The starting design is a 64-residue helical minibinder that has no well-defined placement on its target, a bacterial DNA-binding transcriptional regulator of the MarR family. All structures and binding effects described here are computed, so experiments might show something different.

Target sequence: MGSARAGMTGYLSCALAAAHRTVHQELSRKLKDEGVQVEAWRIMEAIDAESAITMGRLAEIVLLAPPTLTKLVDRMVADGLVQRQISQTDSRHVHLVLSAMGERKRDRVRQFVQAQEAALLERVGADNARMLHNALNSLAA

Starting binder sequence: MSEAFRRLVADARDFRNILLYRKEHGLDVDPERFREEMYEEDEDYYEEHRPLYERVFDEIERLL

Predicted structure:
């Protein structure tokens, strides 16, 4: 079973897909207990990290198709986690901010993500994690 | 000004904004649900400050 699979594990693109699937599924399972999708956490972090972020910029950062992002943001707004605001300097632009409740939710969810990050660091070792992080950032540039 | 007071002001603003949003979009305006969800996030804090929160939130609902 899988001499083709054995050969495929030698490719970086295949190794990345396998690692992503494992890490993502583990985090998704942990966040499910908090009622949060991984994508919603990414949205909250992106809104916090970039002042006055627009929907277009957000879609690029969180890697979601615009219709999917719009649906999820609409749900988060209706749940009181995110608010849309009209730019004071350019009224043609609507940008996103976290509500106070959204900030607290992001902080609570962030603790689970930080725990997973610490576990990953321990599993691979600090030097390997640093080199891996640098390599991944280079590939995503 | 105390940290609890600043938190109350922010929570009150959020509460008003979500109720207005849902009203404007023809969604169910269900203030008790949002109060309960907020309470569940931090029971100790909201139980300690419950009378003040109820007075403020009741007034927000009255003005809407």
């Amino acid at each position: 079973m899988g001499s083709a699979r054995a050969g495929m594990t030698g490719y970086l693109s295949c190794a990345l897909a396998a690692a992503h699937r494992t890490v993502h599924q583990e985090l998704s399972r942990k966040l499910k207990d908090e009622g949060v999708q991984v994508e919603a956490w990414r949205i909250m972090e992106a809104i916090d990290a970039e002042s006055a972020i627009t929907m277009g910029r957000l879609a690029e950062i969180v890697l979601l198709a615009p219709p999917t992002l719009t649906k999820l943001v609409d749900r988060m707004v209706a749940d009181g986690l995110v608010q849309r605001q009209i730019s004071q300097t350019d009224s043609r632009h609507v940008h996103l901010v976290l509500s106070a409740m959204g900030e607290r939710k992001r902080d609570r969810v962030r603790q689970f993500v930080q725990a997973q990050e610490a576990a990953l660091l321990e599993r691979v070792g600090a030097d390997n994690a640093r080199m891996l992080h640098n390599a991944l950032n280079s590939l995503a540039a | 000004m105390s940290e609890a007071f600043r938190r109350l002001v922010a929570d009150a603003r959020d509460f008003r904004n979500i109720l207005l949003y849902r009203k404007e979009h023809g969604l169910d305006v269900d203030p008790e649900r949002f109060r309960e969800e907020m309470y569940e996030e931090d029971e100790d804090y909201y139980e300690e400050h419950r009378p003040l929160y109820e007075r403020v939130f009741d007034e927000i609902e009255r003005l809407l």

Each trial alters the parent sequence, meaning the best design so far, and is compared with it. Substitutions carry forward only when the variant ranks higher.

Trial 1, L27R/F34P, changes the binder's loop residue Leu27 and Phe34 in helix 2, neither of which has an assignable contact. The predicted effect is negative. The placement stays uncertain; proline may disrupt the helix, but its effect cannot be separated from the arginine's.

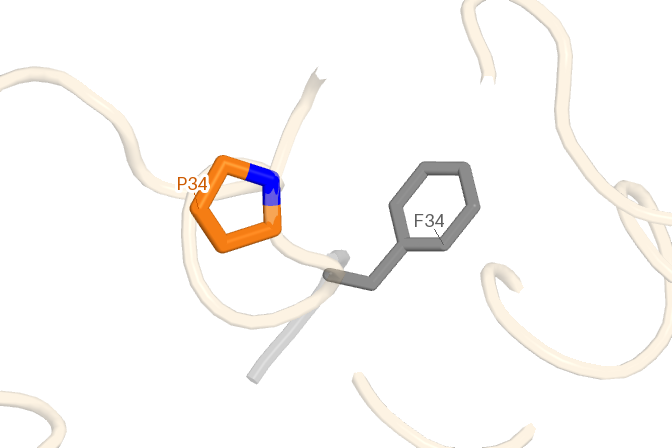
F34P is shown with the old binder laid onto the new pose, the old side chain gray and the new one orange, and no target residue (blue in other close-ups) near enough to draw. Only one of the repeated predictions is pictured each time, with dashes for its possible hydrogen bonds; the description keeps to bonds found in a majority of the models.

Trial 2, I18N, puts a polar amide in place of Ile18 in binder helix 1, also without a known partner. The variant ranks lower. It remains unplaced, so loss of useful nonpolar surface is only a guess at the cause.

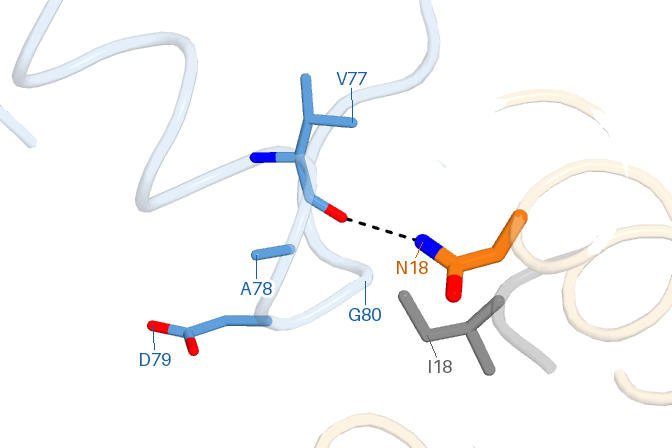
I18N is shown with target Val77, Ala78, Asp79 and Gly80.

In trial 3, D42I replaces Asp42, a binder loop residue with no defined contacts. Predicted affinity decreases. No reliable interface emerges to explain why.

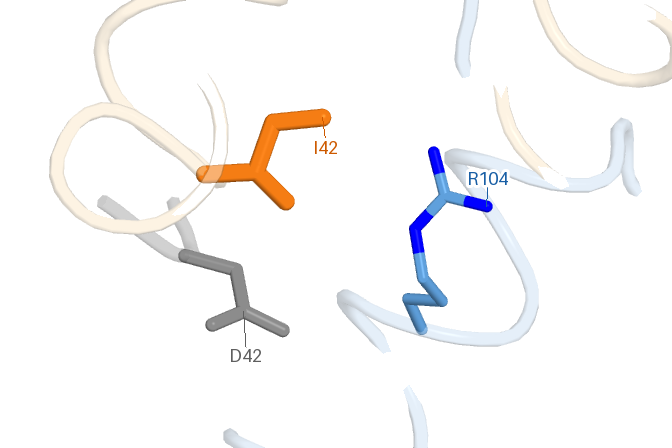
D42I appears beside target Arg104.

Trial 4, R7E/F34L, reverses a charge in helix 1 and removes an aromatic ring from helix 2 of the unplaced binder. The pair is expected to hurt. With the pose still unresolved, neither substitution can be singled out.

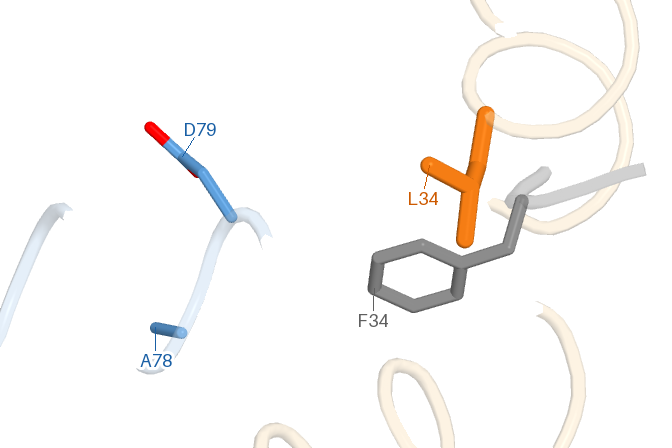
F34L is drawn with target Ala78 and Asp79.

Trial 5, D11W/E41D, adds a bulky ring to binder helix 1 and shortens an acidic side chain in helix 2, both at positions without established partners. This is predicted to diminish binding. There are no dependable contacts to interpret.

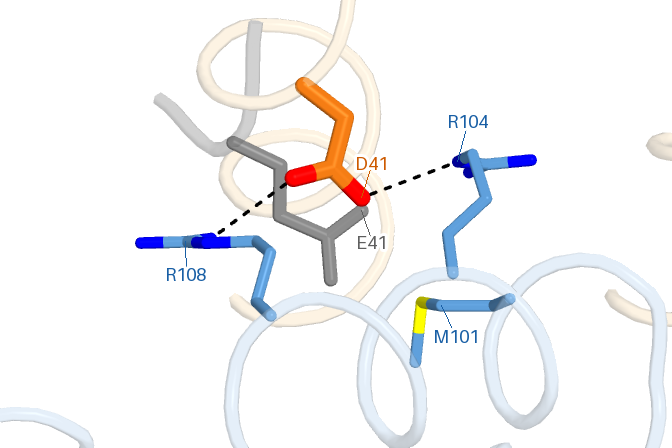
E41D is shown with target Met101, Arg104 and Arg108.

Trial 6, D11V/Y46D, takes an acid out of helix 1 and puts one into helix 3, again where the binder's contacts are unknown. It ranks lower than the parent sequence. The placement remains unsettled and the cause unclear.

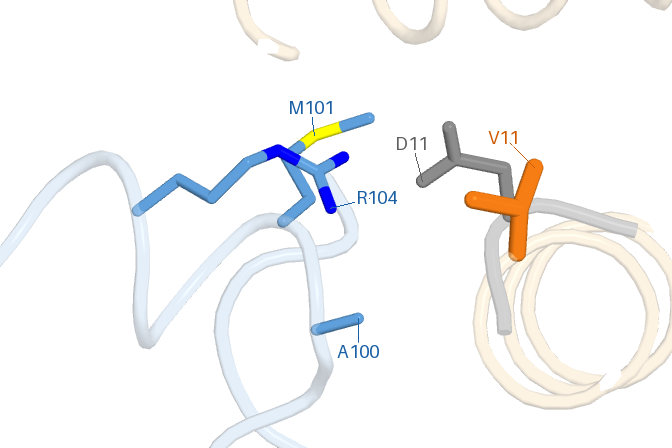
D11V appears with target Ala100, Met101 and Arg104.

Trial 7, A10R/P51E, introduces charges at binder Ala10 in helix 1 and Pro51 in helix 3, neither with a defined partner. The predicted effect is positive, and both enter the parent sequence. The binder now takes up a definite position: its Arg10 rests against target Ala100 and forms a salt bridge with Glu103 on the same target helix. Binder Glu51 makes no consistent target contact. The arginine plausibly anchors the complex, although removing a proline could also steady helix 3, and the trial does not separate the two.

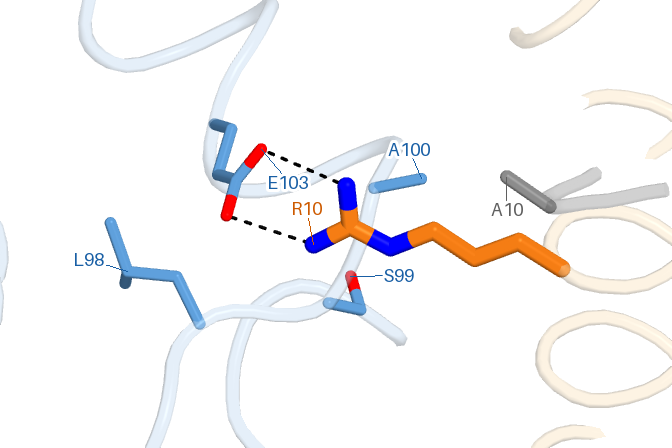
A10R is shown with target Leu98, Ser99, Ala100 and Glu103.

Trial 8, R22Q, replaces the helix 1 arginine that hydrogen-bonds to the backbone of target Ala78. Predicted affinity decreases sharply. The binder loses its defined placement, perhaps because the shorter, neutral glutamine cannot maintain that bond.

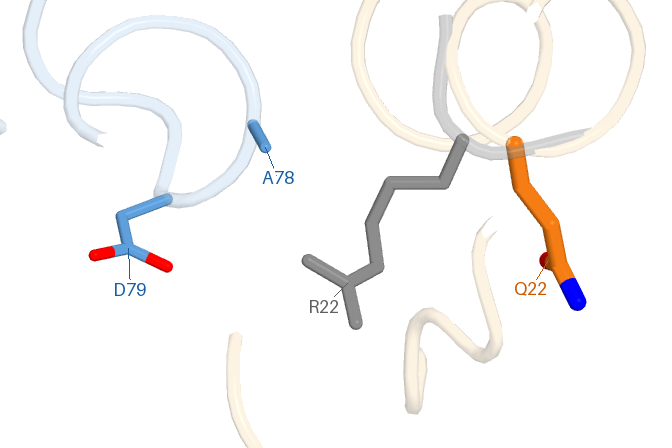
R22Q is laid onto the earlier design's pose, with target Ala78 and Asp79.

In trial 9, F34W enlarges the binder's Phe34, which lies against target Asp79. The substitution is expected to hurt. The pose becomes uncertain, suggesting that the larger ring may not fit there.

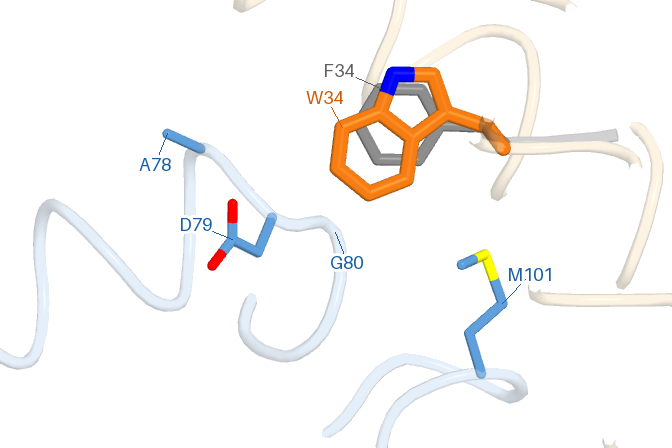
F34W is drawn with target Ala78, Asp79, Gly80 and Met101.

Trial 10, F34I, exchanges the same ring next to target Asp79 for a branched aliphatic side chain. This variant ranks far lower. It too has no settled position. Since tryptophan and isoleucine are both hydrophobic, the particular shape of phenylalanine probably matters.

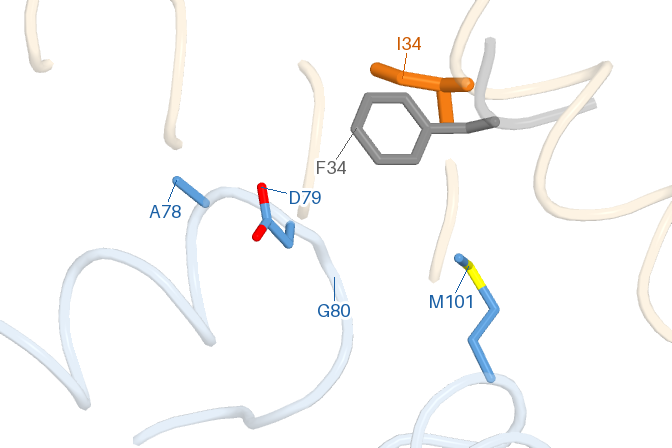
F34I is drawn with target Ala78, Asp79, Gly80 and Met101.

Trial 11, I18L/F34L, places leucine at binder Ile18, which contacts target Gly80, and at Phe34, which contacts target Asp79. The predicted effect is negative. The defined pose is lost, consistent with a need for specific shapes, though either substitution could be responsible.

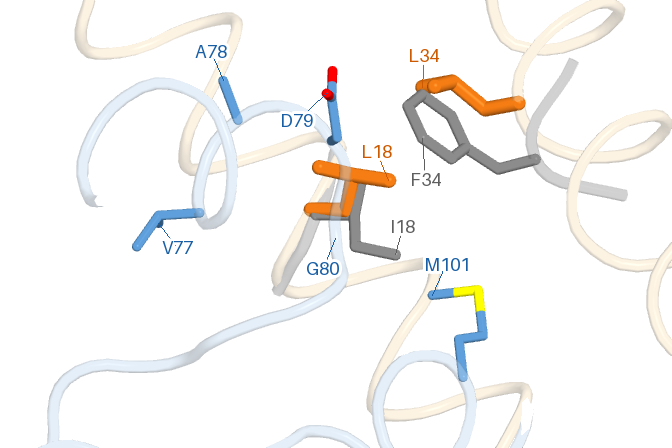
I18L/F34L appears with target Val77, Ala78, Asp79, Gly80 and Met101.

Trial 12, N17Y, changes Asn17 in binder helix 1, which only grazes target Gln83. Predicted affinity increases greatly, and Tyr17 joins the parent sequence. The tyrosine lies against Gln83 and hydrogen-bonds to the backbone of Arg84, both in a target strand. Its ring probably supplies the reach and packing surface that asparagine lacks, while keeping a polar tip. Elsewhere, binder Ile18 gains contact with target Ala78, whereas binder Met38 leaves target Met101 and binder Tyr46 loses its hydrogen bond to target Arg104.

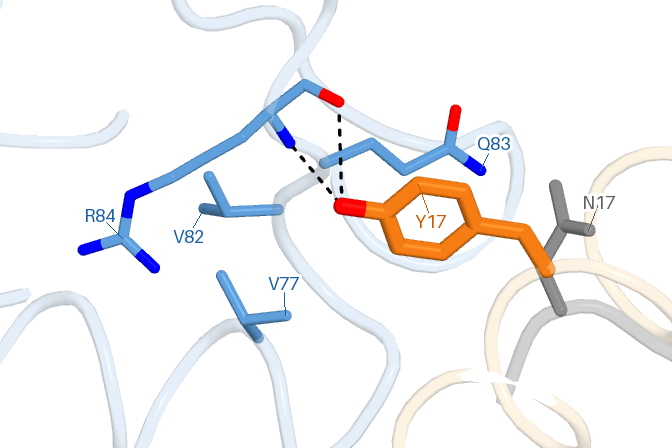
N17Y is shown with target Val77, Val82, Gln83 and Arg84.

Trial 13 makes I18L alone, where the binder's isoleucine now touches target Ala78 and Gly80. It is predicted to diminish binding substantially. Leucine keeps the Ala78 contact but loses Gly80. The binder's Arg10 and Arg22 also lose their hydrogen bonds to the target backbone at Leu98 and Ala78, and its Tyr21 trades packing against Ala78 for a hydrogen bond to target Arg84. New contacts from binder Arg7 to target Arg104 and binder Val29 to Ala78 apparently do not compensate. Moving a single methyl branch seems enough to shift how helix 1 sits.

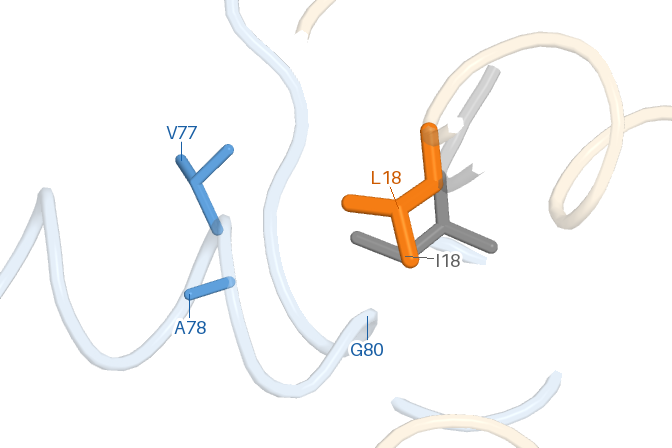
I18L appears with target Val77, Ala78 and Gly80.

In trial 14, M38I replaces Met38 in binder helix 2, which only brushes target Arg104. The predicted effect is strongly negative. Ile38 settles against target Met101, and binder Arg7, Tyr21 and Val29 gain the same contacts as in trial 13. However, binder Ile18 loses both Ala78 and Gly80, and Arg10 loses its bond to Leu98. The stiffer, branched side chain may gain local packing at the cost of displacing helix 1.

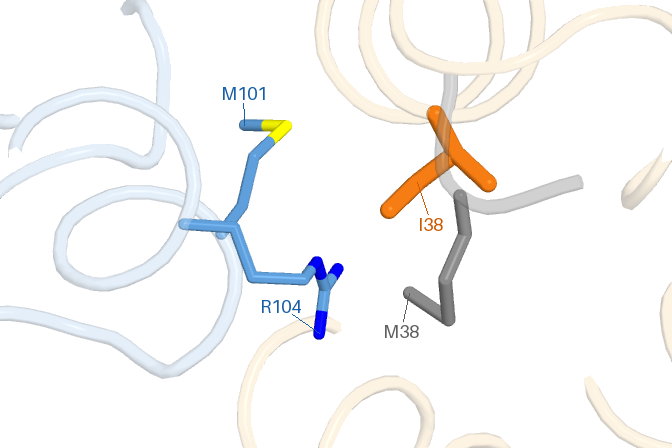
M38I is shown with target Met101 and Arg104.

Trial 15 is R10P/E37A. Binder Arg10 engages the target's Leu98 backbone, Ala100 and Glu103, while Glu37 in binder helix 2 lightly touches target Asp79 and Met101. The pair is expected to hurt considerably. No reliable pose remains. Proline removes the arginine's polar interactions and may distort helix 1, making it the likelier cause, but E37A could contribute.

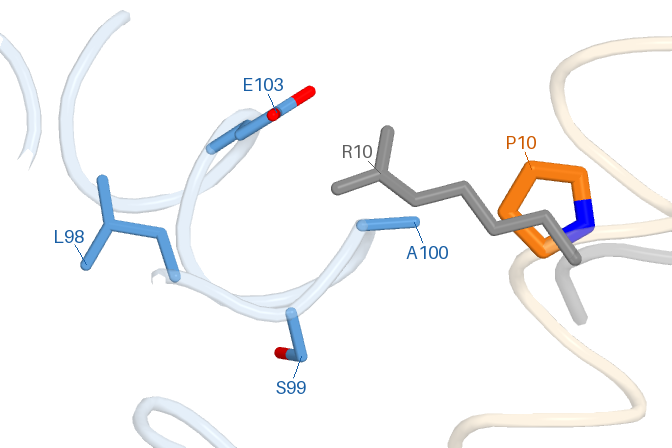
R10P is drawn with target Leu98, Ser99, Ala100 and Glu103.

Trial 16, E41S, replaces Glu41 in binder helix 2, which forms a salt bridge with target Arg108. The substitution is predicted to boost binding and is kept. In place of that bridge, Ser41 hydrogen-bonds to target Arg104, and binder Tyr46 regains its own bond to that arginine. A small polar side chain may leave Arg104 better placed to meet both hydroxyl groups.

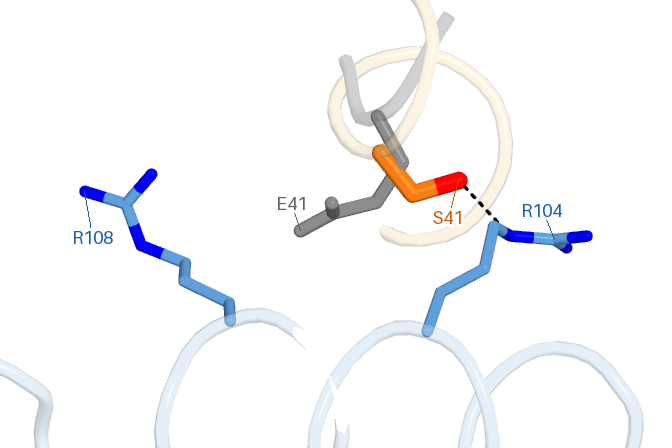
E41S appears with target Arg104 and Arg108.

The best design overall is A10R/N17Y/E41S/P51E, which ranks far higher than the start and has a confidently predicted interface.

Final binder sequence: MSEAFRRLVRDARDFRYILLYRKEHGLDVDPERFREEMYESDEDYYEEHRELYERVFDEIERLL

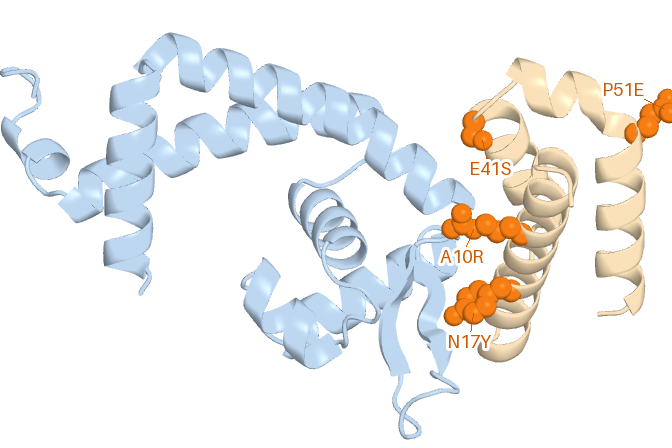
The whole final complex is shown with the target pale blue, the binder pale orange and the side chains that differ from the start as orange spheres.

For this target, the predictions favor a binder whose helix 1 spans the Val77–Gly80 patch, the Gln83 strand and the helix beginning at Ala100. The clearest single gain comes from tyrosine at binder position 17, which combines packing with a bond to the strand backbone. Long, charged arginines suit position 10, reaching target Glu103 and the Leu98 backbone, and position 22, reaching the Ala78 backbone. Isoleucine at 18 and phenylalanine at 34 supply the preferred shapes against target Ala78–Gly80, and a small hydroxyl side chain at 41 joins binder Tyr46 in holding target Arg104.

Other modelled contacts are not tested individually. Binder Asp11 and Arg33 form salt bridges with target Arg104 and Asp79, respectively, binder Asp14 engages target Gln83, Ser99 and Ala100, and binder Tyr21 covers target Val77 and Ala78. Binder Arg7 sits near the like-charged Arg104, a possible liability.

The predictions argue against glutamine at 22, leucine at 18, isoleucine at 38, and tryptophan or isoleucine at 34. They also disfavor proline in the interface helices, though it is tried only in paired substitutions. Above all, they favor keeping helix 1 seated over adding contacts that disturb it.